Student: The target is cytidine deaminase from Candidatus Babeliales.

Target sequence: MEKLVQKACEMRQFAHAPHSHFQVGAALLTQDGTIIGGCNIESDSYGLTICAERNAIFTAYAQGHRKFQALSIAMNSNSTPCGACRQIIVELCGNIPVYIADLTGSIVTFQSYDLLPHHFTLTT

Starting minibinder: HRPRTPEEYLEALEDLADELIREARGDRRARRRIRRRFRRLARDFARRFGFDEEYILNVYVPPEDPYYSDYTLIKDLFEFIGFVDFFIYYRYR

Folding the sequences together gives this model.
Amino acid sequence: MEKLVQKACEMRQFAHAPHSHFQVGAALLTQDGTIIGGCNIESDSYGLTICAERNAIFTAYAQGHRKFQALSIAMNSNSTPCGACRQIIVELCGNIPVYIADLTGSIVTFQSYDLLPHHFTLTT
Amino acid sequence: HRPRTPEEYLEALEDLADELIREARGDRRARRRIRRRFRRLARDFARRFGFDEEYILNVYVPPEDPYYSDYTLIKDLFEFIGFVDFFIYYRYR
């Protein structure tokens, strides 16, 4: 937990947030112990913006990781993910702890399934 | 004046996001008001253009929680703006 939250805090430094002005970092812990960071990157076309958590998850997927232990998210306050990020966390990471950290060391923990209990699935 | 075209919905959503970013940050009451307007726009868009209301609302307008912040709502708005923009792009190609 401590290393994962620290990585999320470090990743805030790379955020590009000219519109919201929120610098957000994320760190994803893979099953084999790899820690993959992400940060939010905003576009002038708002919908092209990517959140820190999806940046980390997609990076992990592109590196071949498919099983995860935990996700941390850090910004200047404890803030839960947006709905799109909640969907991706549940869909691609399953039910994992999500550590919501601020810059003072305050951590609020959710299970990902509790953030979006009725997530969308394509069923057959 | 209710939006009618996808472009009018996009403009209304962008204005709402800009209102939140520039004028309403740090104000829980204003955030809740903006989220209610957003939810109505998303539902109306879904009805008007034939999208599943349940899908749209469950994914793009998630339930509030004690840590649902200004940033959470900004990102929800950004994501739905992207959805509408994508819809416009494919209708004209």

All structures and binding outcomes here are computer predictions, not laboratory measurements.

Any binding penalty from changing the binder's arginine 25 to glutamate and tyrosine 67 to arginine?

Tutor: Yes, a large predicted penalty. Originally, these loop residues both reach the target: Arg25 meets its Ser20 and Phe22, while Tyr67 lies against its Asn78, Val108 and Phe110. The new design cannot be placed reliably, so neither substitution can be singled out.

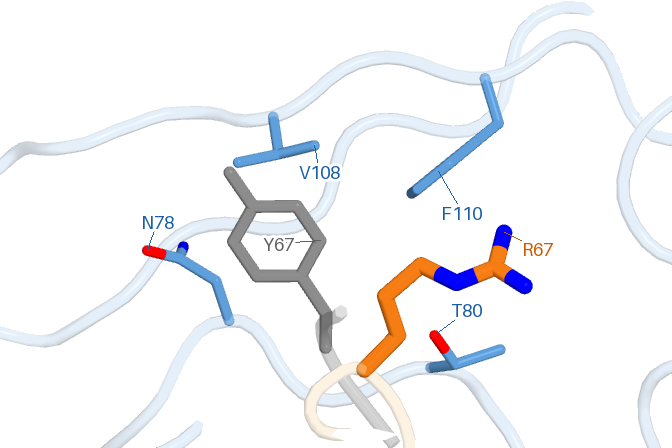
Tyrosine 67 to arginine, with the old side chain gray, the new one orange, and target Asn78, Thr80, Val108 and Phe110 blue. Each close-up shows one of several predicted models, with close polar atoms joined by dashes; only those that persist from model to model count as bonds in the text.

Student: Should aspartate 76 to phenylalanine go into affinity maturation?

Tutor: No; it is predicted to undermine binding severely. Asp76, in binder helix 4, rests against target Cys82 and hydrogen-bonds to the backbone of target Gly83. Phenylalanine cannot make that bond and may be too bulky; no dependable binding arrangement emerges.

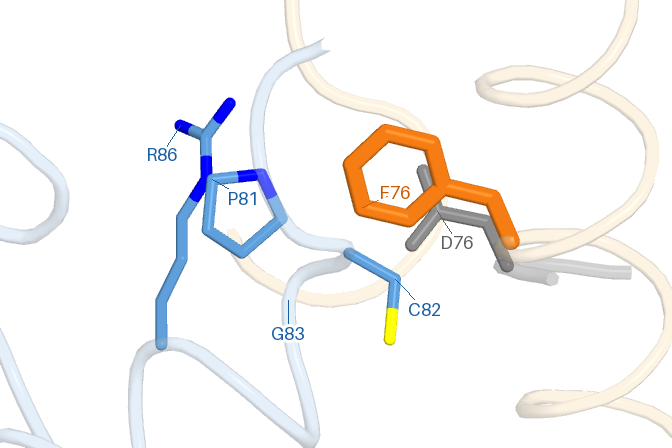
Aspartate 76 to phenylalanine, beside target Cys82, Gly83 and Arg86.

Student: How does aspartate 76 to glutamate fare against the running best?

Tutor: It is predicted to fare worse. Glutamate keeps both contacts, but binder Pro62 leaves target Arg86 and binder Lys75 leaves target Thr49. The extra length probably nudges its neighbours out of place.

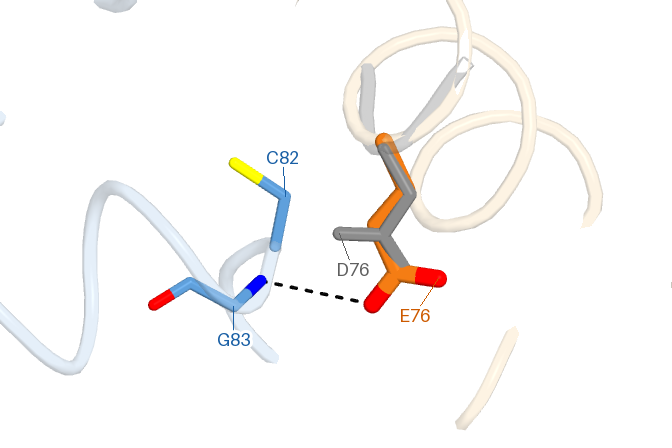
Aspartate 76 to glutamate, beside target Cys82 and Gly83.

Student: True or false: with proline 62 to serine, the design no longer binds as well as the running best.

Tutor: True, it is expected to bind less well. This loop proline nestles against target Gly83 and Arg86. Serine offers a hydrogen bond to the Gly83 backbone instead, apparently too little to replace the ring's packing and rigidity.

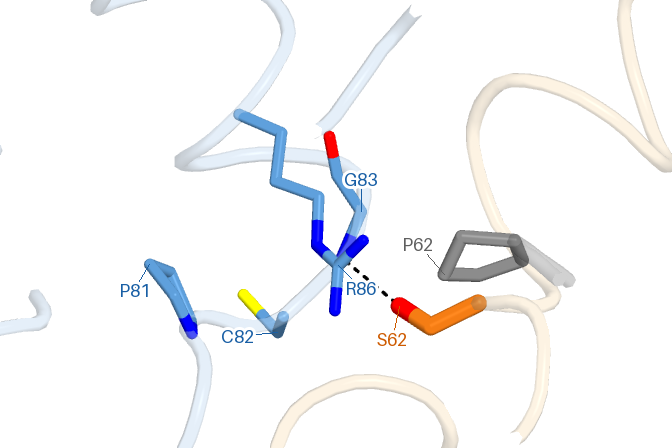
Proline 62 to serine, near target Gly83 and Arg86.

Student: What's the verdict on glutamate 79 to aspartate with phenylalanine 86 to aspartate?

Tutor: Favourable: predicted binding improves, and both helix 4 substitutions are carried forward. Asp79 keeps the salt bridge to target Arg54 and the contact with target Ala84, while binder position 86 has no lasting target contact before or after. The contacts don't explain the gain or show which substitution supplies it.

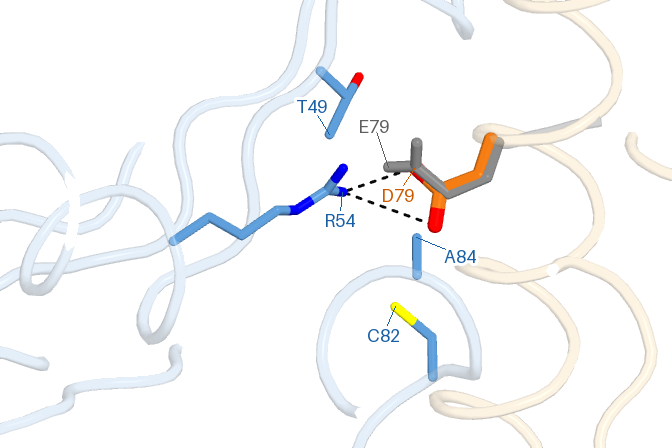
Glutamate 79 to aspartate, near target Arg54 and Ala84.

Student: Any penalty from asparagine 58 to tyrosine with aspartate 65 to serine?

Tutor: Yes, modelled binding weakens. In helix 3, Tyr58 turns glancing contacts into packing against target Leu116 and His119 and a hydrogen bond to the target's His118 backbone. But the loop's Ser65 gives up a hydrogen bond to target Thr80 and a salt bridge to target Arg86, which may outweigh those gains.

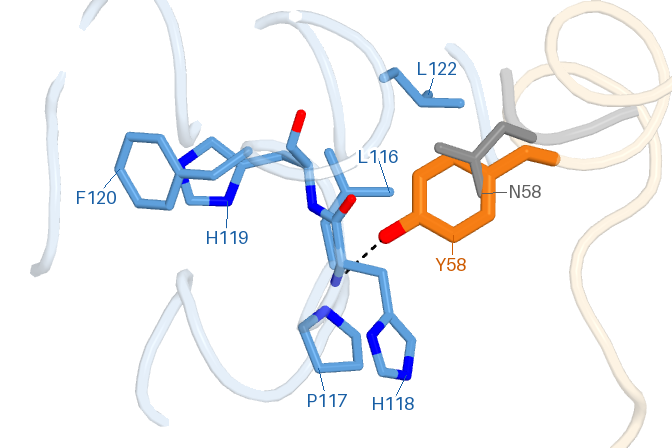
Asparagine 58 to tyrosine, near target Leu116, His118 and His119.

Student: Should arginine 25 to threonine with phenylalanine 78 to leucine go forward?

Tutor: No; predicted binding falls sharply. Thr25 lets go of target Ser20 and Phe22. Leu78, in helix 4, still meets target Tyr46 and Thr49, but binder Tyr71 and Lys75 each lose a contact. Shortening both side chains may loosen the fit.

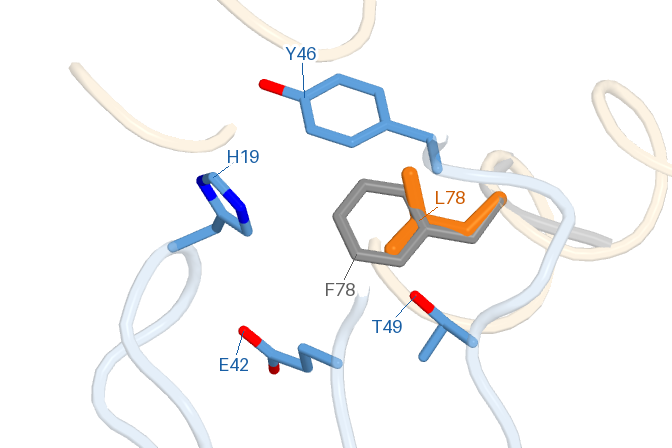
Phenylalanine 78 to leucine, near target His19, Tyr46 and Thr49.

Student: How does proline 62 to isoleucine with tyrosine 67 to aspartate compare?

Tutor: It fares far worse in the prediction. Ile62 still reaches target Arg86, but Asp67 touches only target Thr80, losing the backbone hydrogen bonds there and all the ring's packing. Binder Asp65 also separates from Thr80. A small charged group probably suits the target's greasy Val108 and Phe110 poorly, though either substitution could contribute.

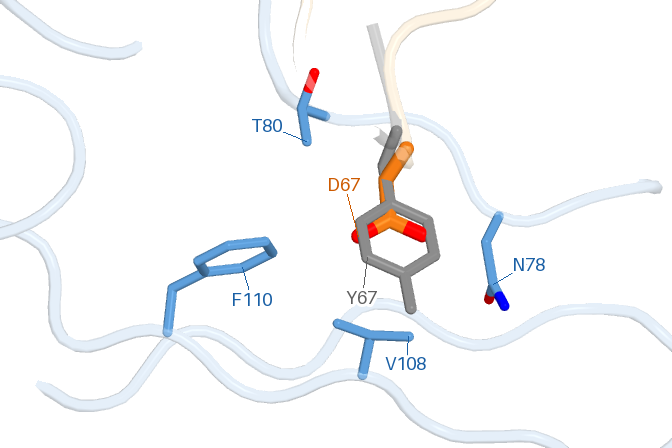
Tyrosine 67 to aspartate, near target Thr80, Val108 and Phe110.

Student: True or false: valine 59 to isoleucine weakens binding.

Tutor: False; it is predicted to bind about as well. This helix 3 residue keeps its backbone hydrogen bond with target Ala84 and now reaches target Gln87 and Phe120. Binder Arg25 loses its contacts, perhaps offsetting that. Valine stays.

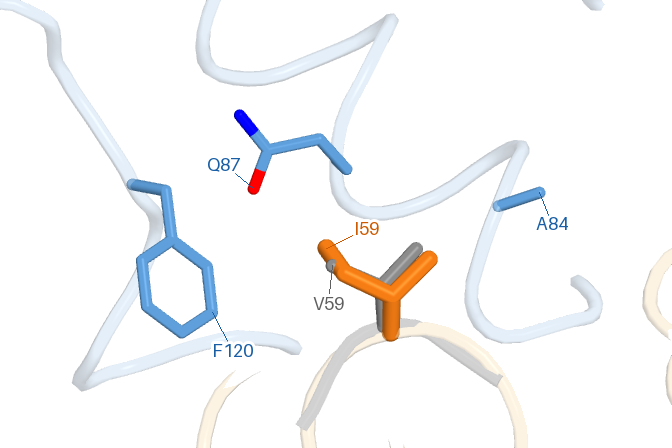
Valine 59 to isoleucine, near target Ala84, Gln87 and Phe120.

Student: What's the verdict on tyrosine 71 to leucine?

Tutor: Unfavourable, with weaker computed binding. From helix 4, Tyr71 spans the target's Ser20, Phe22, Val24 and Met75. Leucine picks up target Ser79 but loses Ser20 and Met75, and binder Thr72 loses its hydrogen bond to Ser79. This patch seems to suit a broad ring.

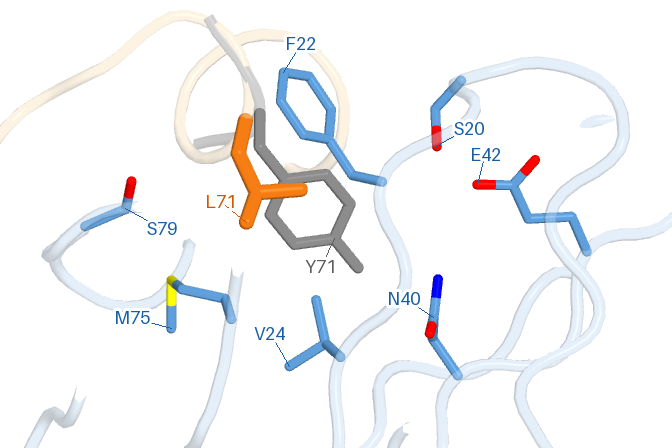
Tyrosine 71 to leucine, among target Ser20, Phe22, Val24, Met75 and Ser79.

Student: Any penalty from the binder's lysine 75 to methionine?

Tutor: None; it's a predicted bonus, and it joins the running best. In helix 4, Lys75 lies against target Thr49, Cys51 and Cys82, with its positive charge near target Arg54. Methionine keeps both cysteine contacts and, being uncharged, probably relieves that repulsion. Binder Phe78 also gains contact with target His19.

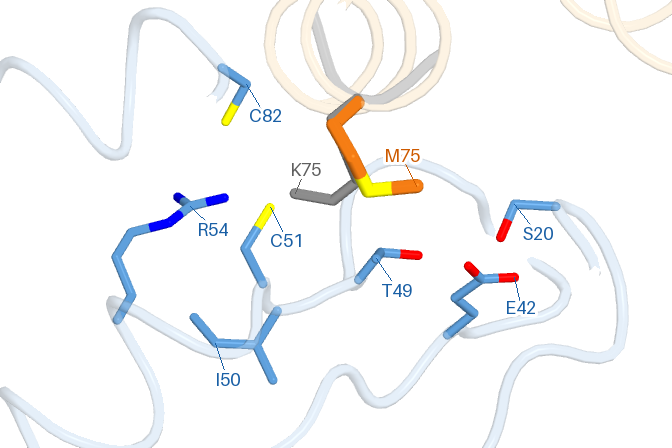
Lysine 75 to methionine, among target Thr49, Cys51, Arg54 and Cys82.

Student: Should arginine 25 to threonine alone go into affinity maturation?

Tutor: Optional; predicted binding seems unaffected, and arginine stays. In the current running best, Arg25 already lacks a stable target contact, and threonine adds none. That hints at Leu78 as the problem in the earlier pairing, but the background has changed since.

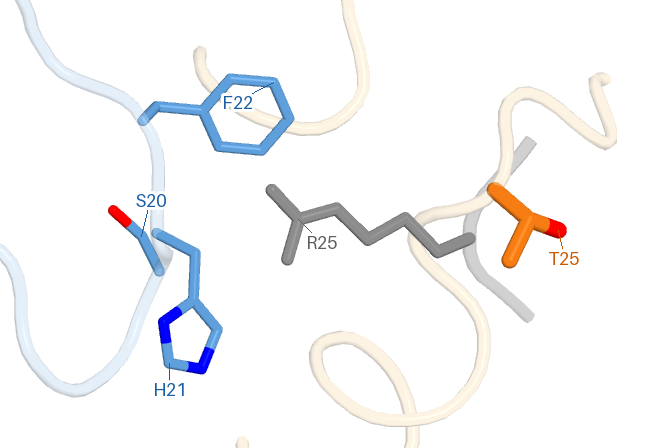
Arginine 25 to threonine, near target Ser20, His21 and Phe22.

Student: Briefly, how does aspartate 85 to glutamate fare?

Tutor: About equally, by prediction, so it isn't kept. Asp85, in helix 4, only grazes target Ser45, whereas the longer glutamate hydrogen-bonds to it. Such a bond may be worth little when water can serve as a partner instead.

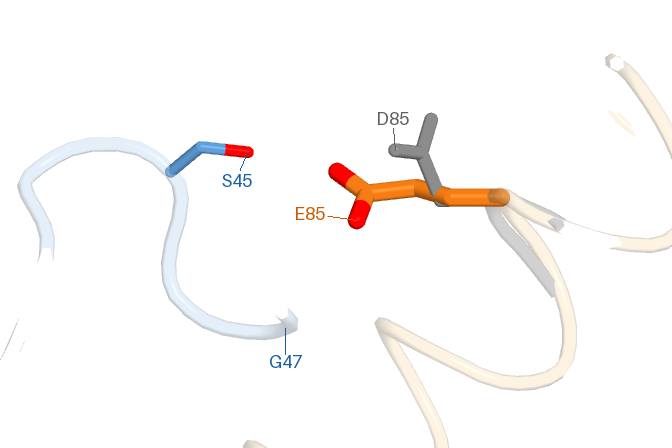
Aspartate 85 to glutamate, near target Ser45 and Gly47.

Student: True or false: with phenylalanine 78 to tyrosine, binding falls below the running best.

Tutor: True, modelled binding is weaker. The ring still sits against target Tyr46 and Thr49 but loses target His19. The added hydroxyl may be hard to accommodate, shifting the ring.

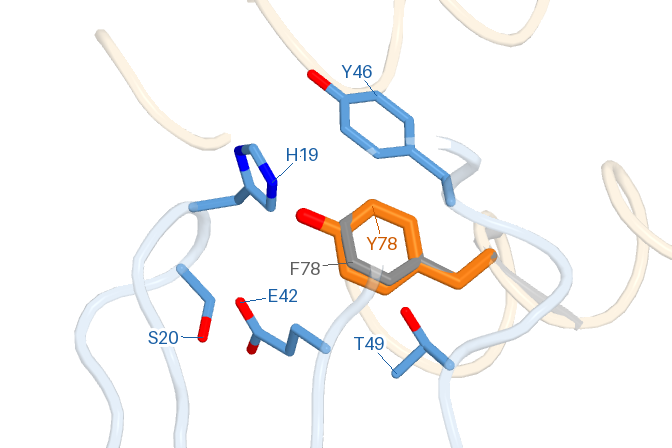
Phenylalanine 78 to tyrosine, near target His19, Tyr46 and Thr49.

Student: What's the verdict on tyrosine 60 to phenylalanine with aspartate 85 to glutamate?

Tutor: Neutral. Predicted binding is essentially unchanged, and neither is kept. Position 60, in helix 3, holds no consistent target contact with either ring, and this time Glu85 merely brushes target Ser45 and Gly47.

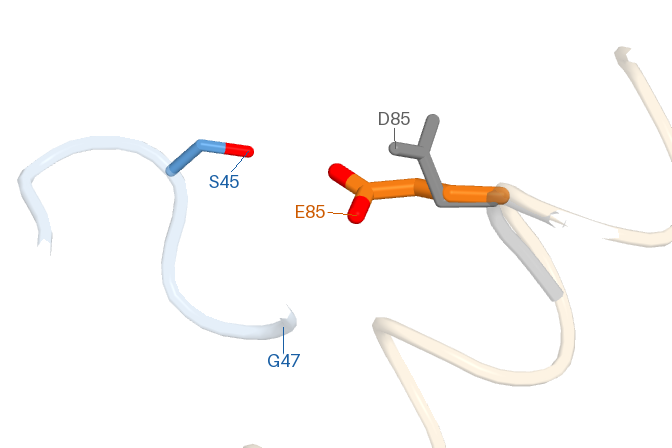
Aspartate 85 to glutamate in the paired design, near target Ser45 and Gly47.

Student: Any penalty from tyrosine 60 to phenylalanine alone?

Tutor: None predicted, and no bonus either. Neither ring engages the target, so the hydroxyl appears dispensable. Binder Asp70 gains contact with target Phe22 without evident benefit, and the running best stands.

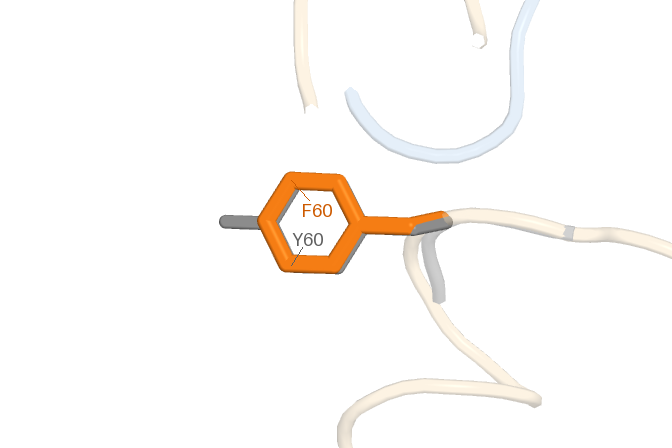
Tyrosine 60 to phenylalanine, with no target residue close enough to show.

Student: Should glycine 82 to leucine go forward?

Tutor: No; it is expected to undermine binding. Gly82, in helix 4, skims target Gly47. Leucine presses against that residue, while binder Phe78 loses target His19. The added bulk may wedge the surfaces apart.

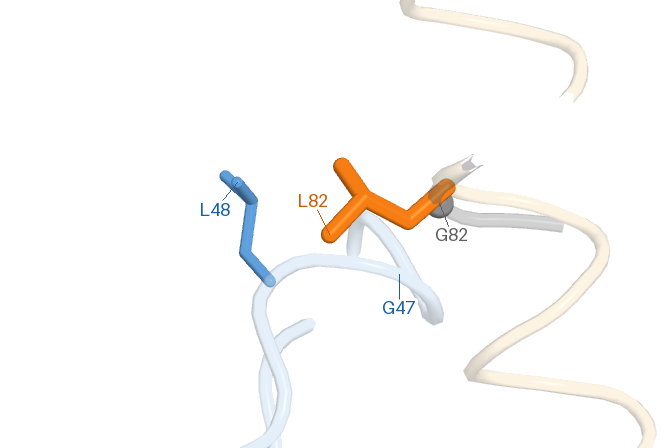
Glycine 82 to leucine, near target Gly47 and Leu48.

Student: Which design is best overall?

Tutor: The one combining lysine 75 to methionine, glutamate 79 to aspartate and phenylalanine 86 to aspartate. It is predicted to bind far better than the start, with a confidently modelled interface.

Final sequence: HRPRTPEEYLEALEDLADELIREARGDRRARRRIRRRFRRLARDFARRFGFDEEYILNVYVPPEDPYYSDYTLIMDLFDFIGFVDDFIYYRYR

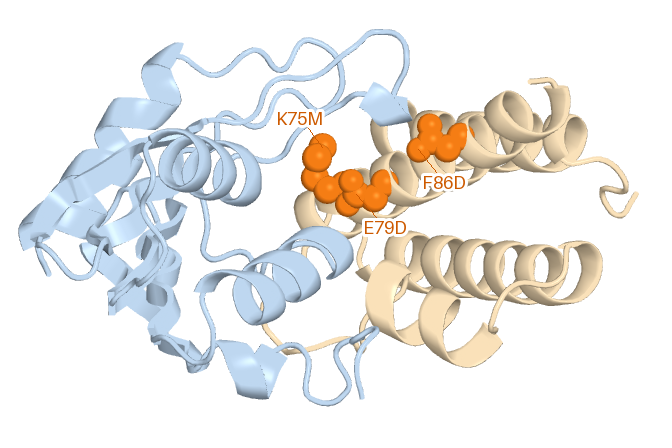
The final complex, with the target pale blue, the binder pale orange and the substituted side chains as orange spheres.

Student: So what does this target want from a binder?

Tutor: The predictions favour a closely fitted helix 4. That means an aromatic ring at 71 against target Phe22 and Val24, an uncharged, hydrophobic side chain at 75 beside target Cys51 and Cys82, and phenylalanine at 78 against target His19 and Tyr46. It also means a short aspartate at 76 for the target's Gly83 backbone and an acid at 79 for its Arg54.

In the preceding loop, they favour Pro62 and, judging from paired substitutions only, Asp65 opposite target Arg86 and Tyr67 across target Val108 and Phe110. Binder positions 59, 60 and 85 tolerate conservative substitutions without gain. The predictions argue against positive charge near target Arg54, extra bulk at binder positions 76 and 82, leucine at 71 and a hydroxyl on the ring at 78.